# Replacements on an antibody against an acyl carrier protein

## The target and its site

The target is the acyl carrier protein of Burkholderia ubonensis, possibly one domain of a longer chain. Proteins of this family carry growing acyl chains between enzymes. Its sequence is: MVATLVRDLLVRFLKIDAGAVSDERPFFDLGMDSVSAVEFSDQLDACFALDLHVDTIFDYPSVASLTGYLLERLAAARAPHEPAGAAGQADAALPIDELSALLRQEMGDD

The binder is an antibody Fv, made of a heavy and a light variable domain. The starting design is: VH: EVQLVESGGGLVQPGGSLRLSCAASGFSIRIGRIHWVRQAPGKGLEWVGWIYVGDGITDYADSVKGRFTISADTSKNTAYLQMNSLRAEDTAVYYCARGALALTYWGQGTLVTVSS VL: DIQMTQSPSSLSASVGDRVTITCRASQDIHKLLAWYQQKPGKAPKLLIYSASKLESGVPSRFSGSGSGTDFTLTISSLQPEDFATYYCQQGLDTKLTFGQGTKVEIK

The predicted pose of the binder on its target:
Amino acid sequence: MVATLVRDLLVRFLKIDAGAVSDERPFFDLGMDSVSAVEFSDQLDACFALDLHVDTIFDYPSVASLTGYLLERLAAARAPHEPAGAAGQADAALPIDELSALLRQEMGDD
Amino acid sequence: EVQLVESGGGLVQPGGSLRLSCAASGFSIRIGRIHWVRQAPGKGLEWVGWIYVGDGITDYADSVKGRFTISADTSKNTAYLQMNSLRAEDTAVYYCARGALALTYWGQGTLVTVSS
Amino acid sequence: DIQMTQSPSSLSASVGDRVTITCRASQDIHKLLAWYQQKPGKAPKLLIYSASKLESGVPSRFSGSGSGTDFTLTISSLQPEDFATYYCQQGLDTKLTFGQGTKVEIK
């Protein structure tokens, strides 16, 4: 689910053929640069509401690695043992179905 | 939790060689980039280079290119700076740092003095 | 290489003052700018990334602004622990570069 959302967003954002993307292929081999990486991170954060750090795309530069990281962050955002003062951020996270719809809407779905 | 610890600094003569280590804990060095940044006594910060351990890609400042090599050993979770053909102007505190567009985590630094 | 020029090189200020430091890039770097604080004998500490985003644990009296070539770090009410040297850094190029630093001294 999350991998499909990431892949779909990536294809639309970079305006590339979906066949050019595999889960292990680095985004930077697909034409991403520092500016587009920050813009892509901002779009991901608008959809997942995880307050992603600016370096996220550089730390996790493929669909596989980024999906793994996003799943860890989504699980942590819903954990019942959250420290005091973090609850507001966790409340902003959306279910995967809502995230999928939001991604289509924000990307200007063809 | 996240820590970077530099070691291997010391006194070396011009033309000599020295290898610095950057031991990481609390994260895998395979994720993201490890940078080296130096600071000559009383001077500003100068970026030296980085490695993205995942694919082995590196980049270097022109002032050190050809003389310095950044490498890593993932089994030890450690990055290295091999410094060759050292010059007096290479005298500095050497920091390792983690980040890409911004350097979030820094080690304490290790002093390299290049002097006769 | 992208050159980063800070202004001023140093300043003297009193506790409670509003302090403004500027940084100019030699070309458009969008918002790919970070600010660091460094105290003598210590490693630099990240304050601001993406021109205006506050790093976790950094007091809210620090703020950043700008895009393109002109950037500003502001300390709204200077505290005793804020006397330090501040550096800007561009992240557009794979070769990072820093400004020359701005030393903030007690008046």
């Amino acid at each position: 689910m999350v991998a499909t959302l990431v892949r779909d967003l990536l294809v639309r954002f970079l305006k590339i053929d979906a066949g050019a993307v595999s889960d292990e292929r680095p985004f930077f081999d697909l034409g991403m640069d520092s500016v587009s990486a920050v813009e892509f991170s901002d779009q991901l954060d608008a959809c997942f509401a995880l307050d992603l750090h600016v370096d996220t795309i550089f730390d996790y530069p493929s669909v596989a690695s980024l999906t793994g990281y996003l799943l860890e962050r989504l699980a942590a955002a819903r954990a019942p043992h959250e420290p005091a003062g973090a609850a507001g951020q966790a409340d902003a996270a959306l279910p995967i179905d809502e995230l999928s719809a939001l991604l289509r809407q924000e990307m200007g779905d063809d | 939790e996240v820590q970077l610890v530099e070691s291997g600094g010391g006194l070396v003569q011009p033309g000599g060689s020295l290898r610095l280590s950057c031991a990481a804990s609390g994260f895998s060095i395979r994720i993201g980039r490890i940078h080296w940044v130096r600071q000559a006594p009383g001077k500003g910060l100068e970026w030296v280079g980085w490695i993205y351990v995942g694919d082995g890609i590196t980049d270097y400042a022109d002032s050190v290119k050809g003389r310095f090599t950044i490498s890593a050993d993932t089994s030890k979770n450690t990055a290295y700076l091999q410094m060759n053909s050292l010059r007096a102007e290479d005298t500095a505190v050497y920091y390792c740092a983690r980040g890409a567009l911004a350097l979030t985590y820094w080690g304490q630094g290790t002093l390299v003095t290049v002097s006769s | 290489d992208i050159q980063m020029t800070q202004s001023p090189s140093s300043l003297s200020a009193s506790v409670g003052d509003r302090v403004t430091i500027t940084c100019r890039a030699s070309q458009d770097i969008h918002k790919l700018l970070a600010w660091y604080q460094q105290k003598p004998g210590k490693a630099p500490k990240l304050l601001i990334y993406s021109a205006s985003k506050l790093e976790s644990g950094v007091p809210s009296r620090f703020s950043g602004s700008g895009s393109g070539t002109d950037f500003t770090l502001t300390i709204s009410s200077l505290q005793p622990e804020d006397f330090a040297t501040y550096y800007c850094q561009q992240g557009l190029d794979t070769k990072l570069t820093f400004g020359q630093g701005t030393k903030v001294e007690i008046k």

Every structure and every outcome here is computed by a model, not measured, so whether any of these designs binds in reality is unknown.

H: marks the binder's heavy chain and L: its light chain; residues without a prefix belong to the target. Numbers run sequentially along each chain.

The site mixes greasy and acidic features. Helices supply Phe28, Ser34, Val35, Val38, Asp42, Val54, Asp55, Phe58 and Asp59, while loops add Leu52, His53 and Tyr60. In the starting model, the heavy chain covers the Asp55 to Pro61 stretch. The light chain lies over Ser34, Val35 and Val38, and reaches Asp42, His53 and Val54.

Each step below tests one or more replacements on the parent, meaning the best design so far. The starting design is the first parent.

## H:Gly99 to Ile, L:Leu32 to Ile, L:Gly91 to Lys

Could you give your best estimate of whether H:Gly99 to Ile, L:Leu32 to Ile and L:Gly91 to Lys, made together, strengthen, weaken or preserve binding?

They weaken it, by this estimate, and by a large margin. In the parent, L:Leu32 packs against Ser34, Val35 and Val38, while H:Gly99 lightly meets Asp55 and L:Gly91 lightly meets Ser34. The model finds no reliable placement for the variant, so its new contacts can't be read. Perhaps the two glycine positions have little room for large side chains, but the step cannot separate the three. The parent stays the starting design.

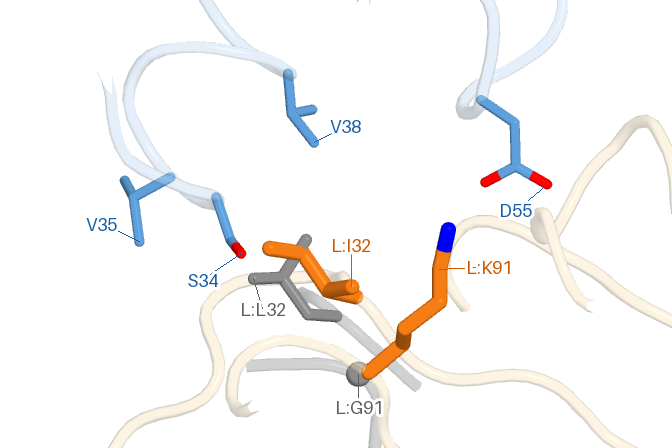
L:Leu32 to Ile and L:Gly91 to Lys, laid onto the earlier design's pose, with the old side chains gray, the new ones orange, and target residues Ser34, Val35, Val38 and Asp55 blue. Throughout, dashed lines are the polar contacts of just the one model drawn; the description keeps to bonds found in a majority of the models.

## H:Arg33 to Leu, H:Ala102 to Tyr, L:Gly91 to Tyr

Could H:Arg33 to Leu, H:Ala102 to Tyr and L:Gly91 to Tyr together boost the binder's affinity for the target?

No, they likely reduce it, and greatly. H:Arg33 packs on Phe58 in the parent, H:Ala102 grazes Asp55, and L:Gly91 grazes Ser34. With all three changed, the prediction no longer settles on a believable complex. Two very small residues become bulky aromatics here, which may crowd the interface, though the loss of H:Arg33 could matter as much. The parent is unchanged.

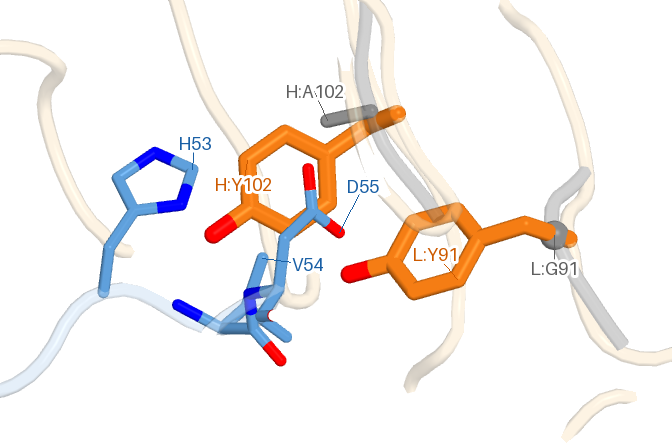
H:Ala102 to Tyr and L:Gly91 to Tyr, laid onto the earlier design's pose, near His53, Val54 and Asp55.

## H:Leu101 to Trp

Does H:Leu101 to Trp reduce how well the binder holds onto the target?

Yes, the predicted hold is much reduced. H:Leu101 does two jobs in the parent: its side chain packs on Phe58, and its backbone hydrogen-bonds to Asp55. Trp is also hydrophobic, yet the model cannot place this variant with confidence. Since this is the only replacement, the loss belongs to it, and the larger size of Trp is a plausible reason. The parent keeps Leu.

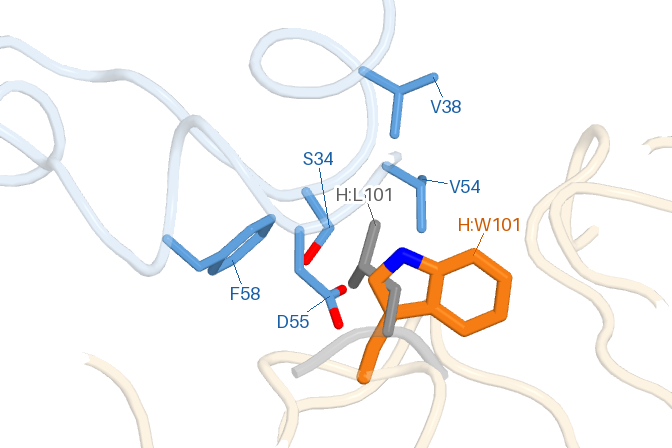
H:Leu101 to Trp, laid onto the earlier design's pose, with Ser34, Val38, Val54, Asp55 and Phe58.

## H:Ala102 to Ser

Suppose the parent acquires H:Ala102 to Ser: which direction would binding move?

Probably nowhere; it is predicted to stay about level. Ala has only a slight contact with Asp55, and Ser has slight contacts with Asp55 and His53. Ser is small like Ala, which may be why it is tolerated, and its hydroxyl forms no listed hydrogen bond. With no gain to show, the replacement is not carried forward.

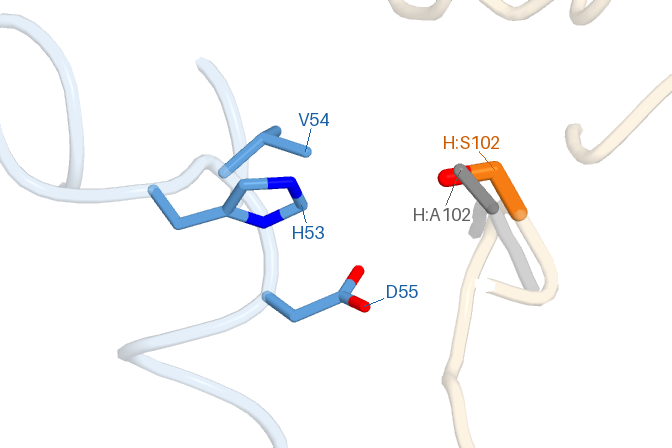
H:Ala102 to Ser, near His53, Val54 and Asp55.

## H:Arg98 to Gly

H:Arg98 to Gly: good idea or bad idea for binding?

Bad idea; binding is predicted to drop sharply. H:Arg98 forms a salt bridge with Asp59 in the parent. Gly has no side chain and so no charge to offer that acid, which probably accounts for much of the loss. The variant has no dependable modelled pose, and the parent keeps Arg.

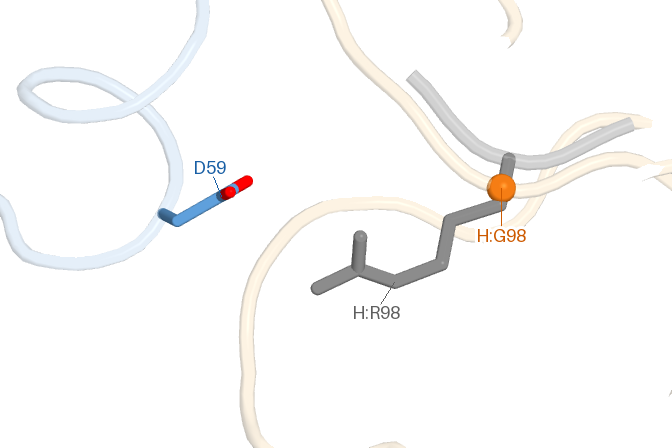
H:Arg98 to Gly, beside Asp59.

## H:Leu101 to Lys

Would the H:Leu101 to Lys variant bind the target less well than the parent?

Yes, far less well, according to the prediction. This is the position that packs on Phe58 and hydrogen-bonds to Asp55 through its backbone. Lys might look attractive beside an acidic residue, but the predicted complex loses its definition. A likely reason is that a charged side chain poorly replaces a greasy one against Phe58. Leu stays in the parent.

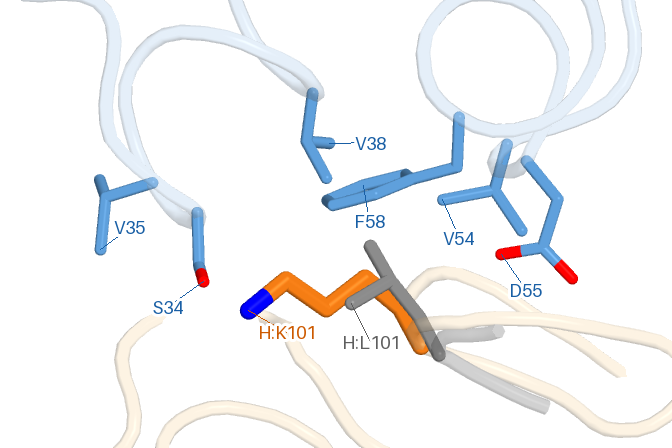
H:Leu101 to Lys, with Ser34, Val35, Val38, Val54, Asp55 and Phe58.

## H:Arg98 to His, H:Gly99 to Tyr, L:Tyr49 to Arg

What is the best estimate for H:Arg98 to His, H:Gly99 to Tyr and L:Tyr49 to Arg together: stronger, weaker or unchanged binding?

Much weaker, by this estimate. The parent has H:Arg98 in its salt bridge with Asp59, H:Gly99 lightly touching Asp55, and L:Tyr49 packed on His53 and Val54. None of these contacts can be traced in the variant, which lacks a trustworthy pose. His carries a positive charge less dependably than Arg, so a weakened pairing with Asp59 may contribute; the other two changes remain equally suspect. The parent stands.

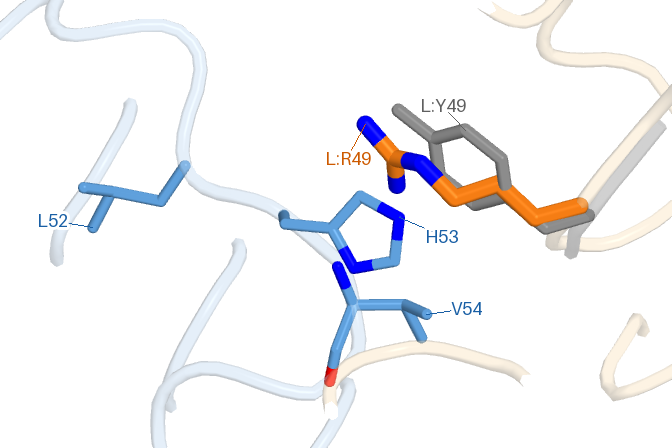
L:Tyr49 to Arg, laid onto the earlier design's pose, near Leu52, His53 and Val54.

## H:Thr104 to Ser, L:Lys31 to Arg, L:Gly91 to Ala

Could H:Thr104 to Ser, L:Lys31 to Arg and L:Gly91 to Ala together boost affinity?

Yes, they likely boost it, by a clear margin. H:Thr104 only brushes His53 and Asp55, whereas H:Ser104 hydrogen-bonds to His53. L:Lys31 has no steady target contact, whereas L:Arg31 forms a salt bridge with Asp42. L:Ala91 touches Ser34 as lightly as Gly did. One contact disappears, the backbone hydrogen bond from L:Leu92 to Ser34. The new charge pairing and hydrogen bond plausibly outweigh it, although the step does not apportion credit. All three replacements enter the parent.

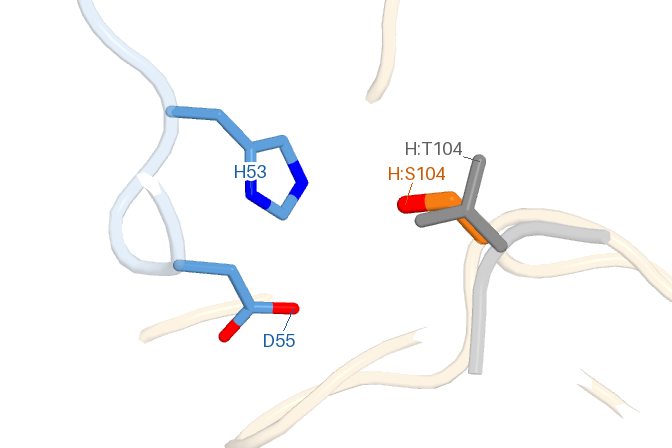
H:Thr104 to Ser, near His53 and Asp55.

## H:Ile31 to Leu, H:Gly99 to Ser, L:Tyr49 to Phe

Do H:Ile31 to Leu, H:Gly99 to Ser and L:Tyr49 to Phe reduce the binder's hold on the target?

Yes, the hold is predicted to weaken greatly. H:Ile31 packs on Asp59 and Tyr60, H:Gly99 lightly contacts Asp55, and L:Tyr49 packs on His53 and Val54. On paper these are mild changes, yet the model gives no firm arrangement for the complex. The contacts do not explain so large a fall, nor show which replacement causes it. The parent remains as it was.

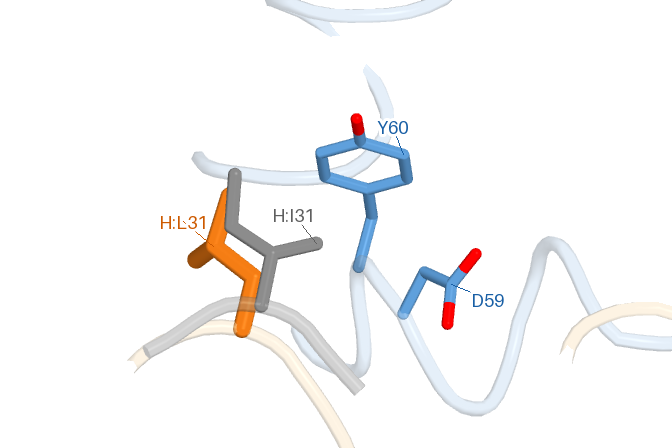
H:Ile31 to Leu, laid onto the earlier design's pose, beside Asp59 and Tyr60.

## H:Gly32 to Ala, L:Leu32 to Phe, L:Ala91 to Gly

If the parent acquires H:Gly32 to Ala, L:Leu32 to Phe and L:Ala91 to Gly, which way does binding move?

Downward, most likely, and a long way. H:Gly32 makes slight contact with Phe58 and Asp59, L:Leu32 packs on Ser34, Val35 and Val38, and L:Ala91 lightly touches Ser34. The variant's pose is too uncertain to interpret. Phe is bulkier than Leu and may fit poorly against the valines, but the three effects are tangled. None is kept.

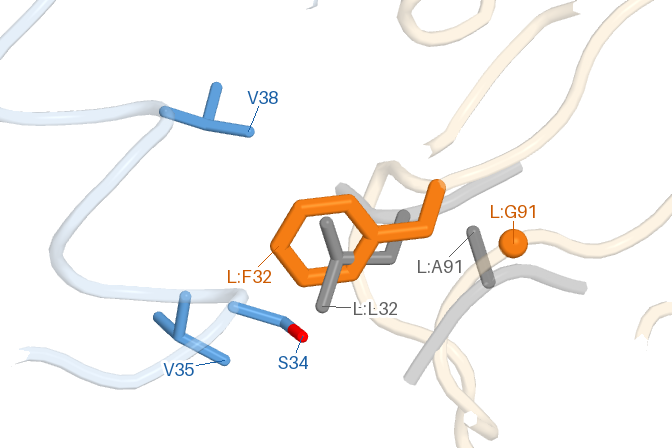
L:Leu32 to Phe and L:Ala91 to Gly, near Ser34, Val35 and Val38.

## L:Leu32 to Ile

L:Leu32 to Ile, on its own: good idea or bad idea?

Good idea; affinity is predicted to rise clearly. Ile packs on Ser34 and Val35, though the earlier packing on Val38 is no longer listed. Meanwhile, the backbone hydrogen bond from L:Leu92 to Ser34 returns, which may offset that loss. The same replacement appears in the first step's failing group, so its partners there are the likelier culprits, with the caution that the parent has since changed. Ile joins the parent.

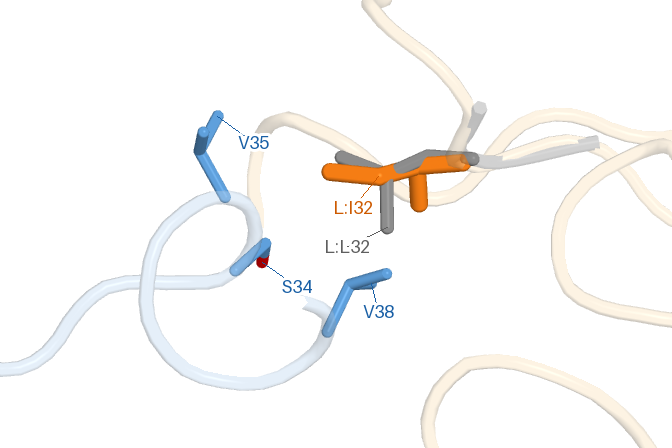
L:Leu32 to Ile, near Ser34, Val35 and Val38.

## H:Leu101 to Tyr

Would the H:Leu101 to Tyr variant bind less well than the parent?

Yes, much less well, as modelled. In this parent, H:Leu101 packs on Ser34, Val54 and Phe58, with its backbone still hydrogen-bonded to Asp55. Tyr leaves the complex without a convincing pose. Like Trp it is larger than Leu, and like Lys it is more polar, so either trait may count against it. Leu stays.

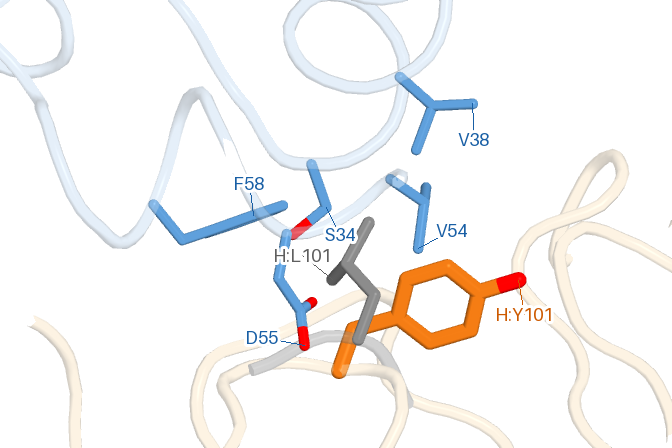
H:Leu101 to Tyr, with Ser34, Val38, Val54, Asp55 and Phe58.

## H:Tyr52 to Arg, L:Ser50 to Thr, L:Glu55 to Gln

Do H:Tyr52 to Arg, L:Ser50 to Thr and L:Glu55 to Gln together strengthen, weaken or preserve binding?

They strengthen it, by this estimate, and clearly. H:Tyr52 has only loose contact with Phe58 and Pro61; H:Arg52 instead packs on Phe28. L:Ser50 lightly touches Val38 and Val54, while L:Thr50 packs on both, plausibly because Thr adds a methyl group. L:Gln55 keeps the hydrogen bond to His53 that Glu made. The gain belongs to the group, and all three replacements are carried forward.

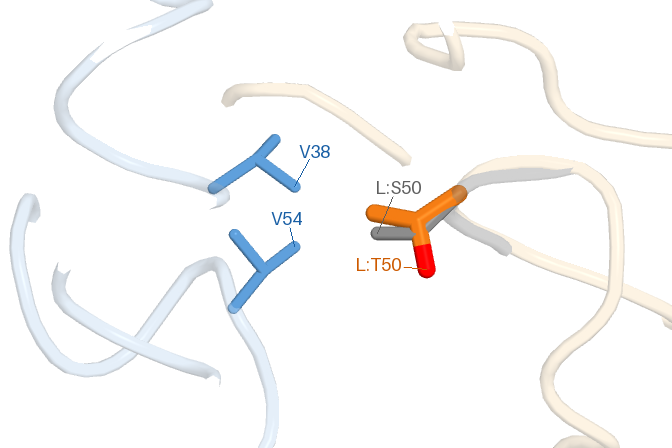
L:Ser50 to Thr, beside Val38 and Val54.

## H:Asp55 to Ile

Could H:Asp55 to Ile, a change in the binder rather than at the target's own Asp55, boost affinity?

No, it likely reduces it, plainly though not drastically. H:Asp55 touches Phe28 only lightly, and H:Ile55 has no steady target contact. H:Arg52 also loses its packing on Phe28. Swapping an acid for a greasy residue may disturb H:Arg52 nearby, but the contacts do not show how. The parent keeps Asp.

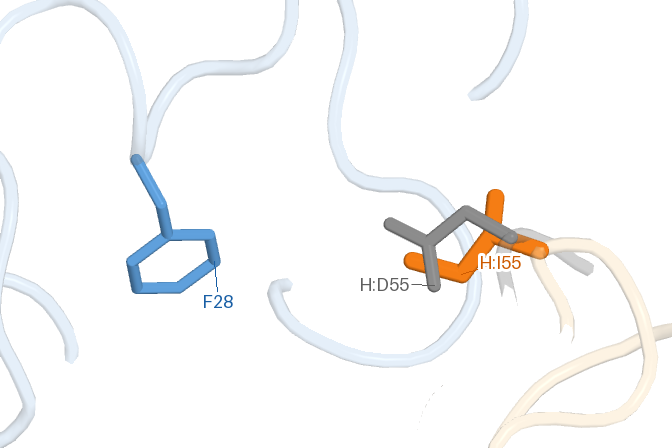
H:Asp55 to Ile, near Phe28.

## H:Asp55 to Ala, H:Ser104 to Leu, L:Lys53 to Arg

Do H:Asp55 to Ala, H:Ser104 to Leu and L:Lys53 to Arg reduce the binder's hold?

Yes, the predicted hold falls steeply. The parent has H:Asp55 lightly on Phe28, H:Ser104 hydrogen-bonded to His53, and L:Lys53 in a salt bridge with Asp42. The variant's placement is unreliable. Leu cannot make a side-chain hydrogen bond, so the contact to His53 is probably lost, but blame cannot be divided among the three. The parent is unchanged.

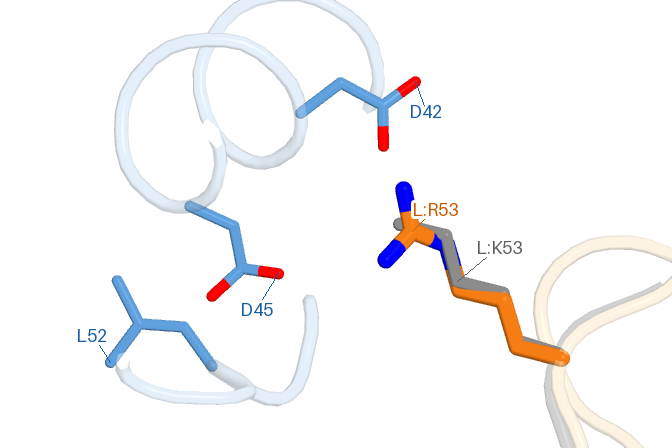
L:Lys53 to Arg, laid onto the earlier design's pose, near Asp42, Asp45 and Leu52.

## H:Arg52 to Met, H:Ala102 to His, L:Arg31 to Val

Suppose the parent acquires H:Arg52 to Met, H:Ala102 to His and L:Arg31 to Val: where does binding go?

Downward, most likely, by a large amount. H:Arg52 packs on Phe28, H:Ala102 hydrogen-bonds to Asp55 through its backbone, and L:Arg31 forms a salt bridge with Asp42. No clear complex emerges for the variant. Val has no charge with which to pair with Asp42, a probable part of the loss, though the other changes may share it. The parent stays.

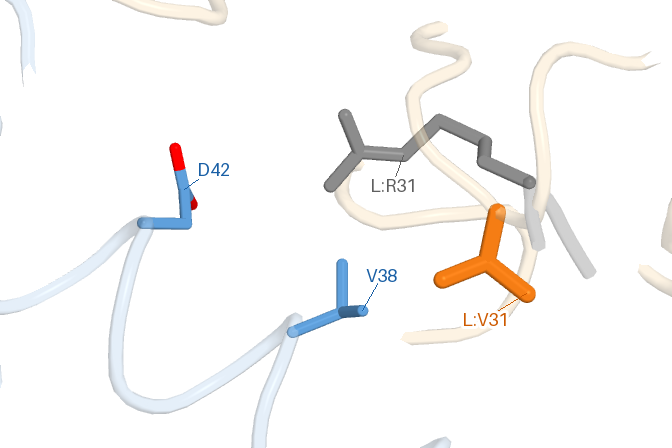
L:Arg31 to Val, near Val38 and Asp42.

## The resulting design

The overall best is the parent from the step with H:Tyr52 to Arg, L:Ser50 to Thr and L:Glu55 to Gln. It also carries H:Thr104 to Ser, L:Lys31 to Arg, L:Gly91 to Ala and L:Leu32 to Ile. It is predicted to bind far better than the starting design. Its sequence is: VH: EVQLVESGGGLVQPGGSLRLSCAASGFSIRIGRIHWVRQAPGKGLEWVGWIRVGDGITDYADSVKGRFTISADTSKNTAYLQMNSLRAEDTAVYYCARGALALSYWGQGTLVTVSS VL: DIQMTQSPSSLSASVGDRVTITCRASQDIHRILAWYQQKPGKAPKLLIYTASKLQSGVPSRFSGSGSGTDFTLTISSLQPEDFATYYCQQALDTKLTFGQGTKVEIK

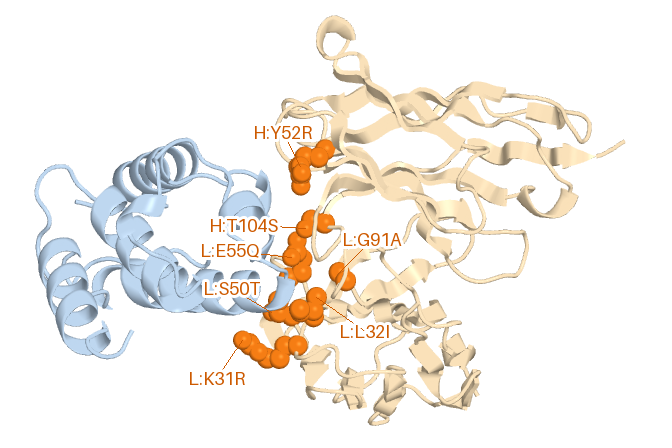
The whole final complex, with the target pale blue, the binder pale orange, and the side chains that differ from the start as orange spheres.

## What this target wants from a binder

The predictions favor a binder that answers the target's acids with positive charge and its greasy patches with well-sized hydrophobic side chains.

On the heavy chain, position 101 gives the firmest lesson: it favors Leu, since Trp, Lys and Tyr each fail there alone. Position 98 wants Arg for Asp59; Gly fails alone, and His fails in company. Position 102 accepts Ala or Ser, while Tyr and His appear only in failing groups. Ser at 104 and Arg at 52 arrive in successful groups, contacting His53 and Phe28. H:Asp55 is worth keeping, as Ile alone costs predicted binding.

On the light chain, position 32 favors Ile over Leu against Ser34 and Val35. Arg31 and Lys53 both pair with Asp42, Thr50 suits Val38 and Val54, and Gln55 keeps a hydrogen bond to His53. These come with less certainty, because they are never tested alone. Tyr49 is best left in place, since both groups that change it fail.

What to avoid, with due doubt, is bulk at H:Gly99 and L:91. Large side chains there occur only in failing groups, but so does the small Ser at H:99, and Gly returning at L:91. Removing the charges that face Asp42 and Asp59 also looks unwise. Where replacements come together, testing them singly is the natural next question.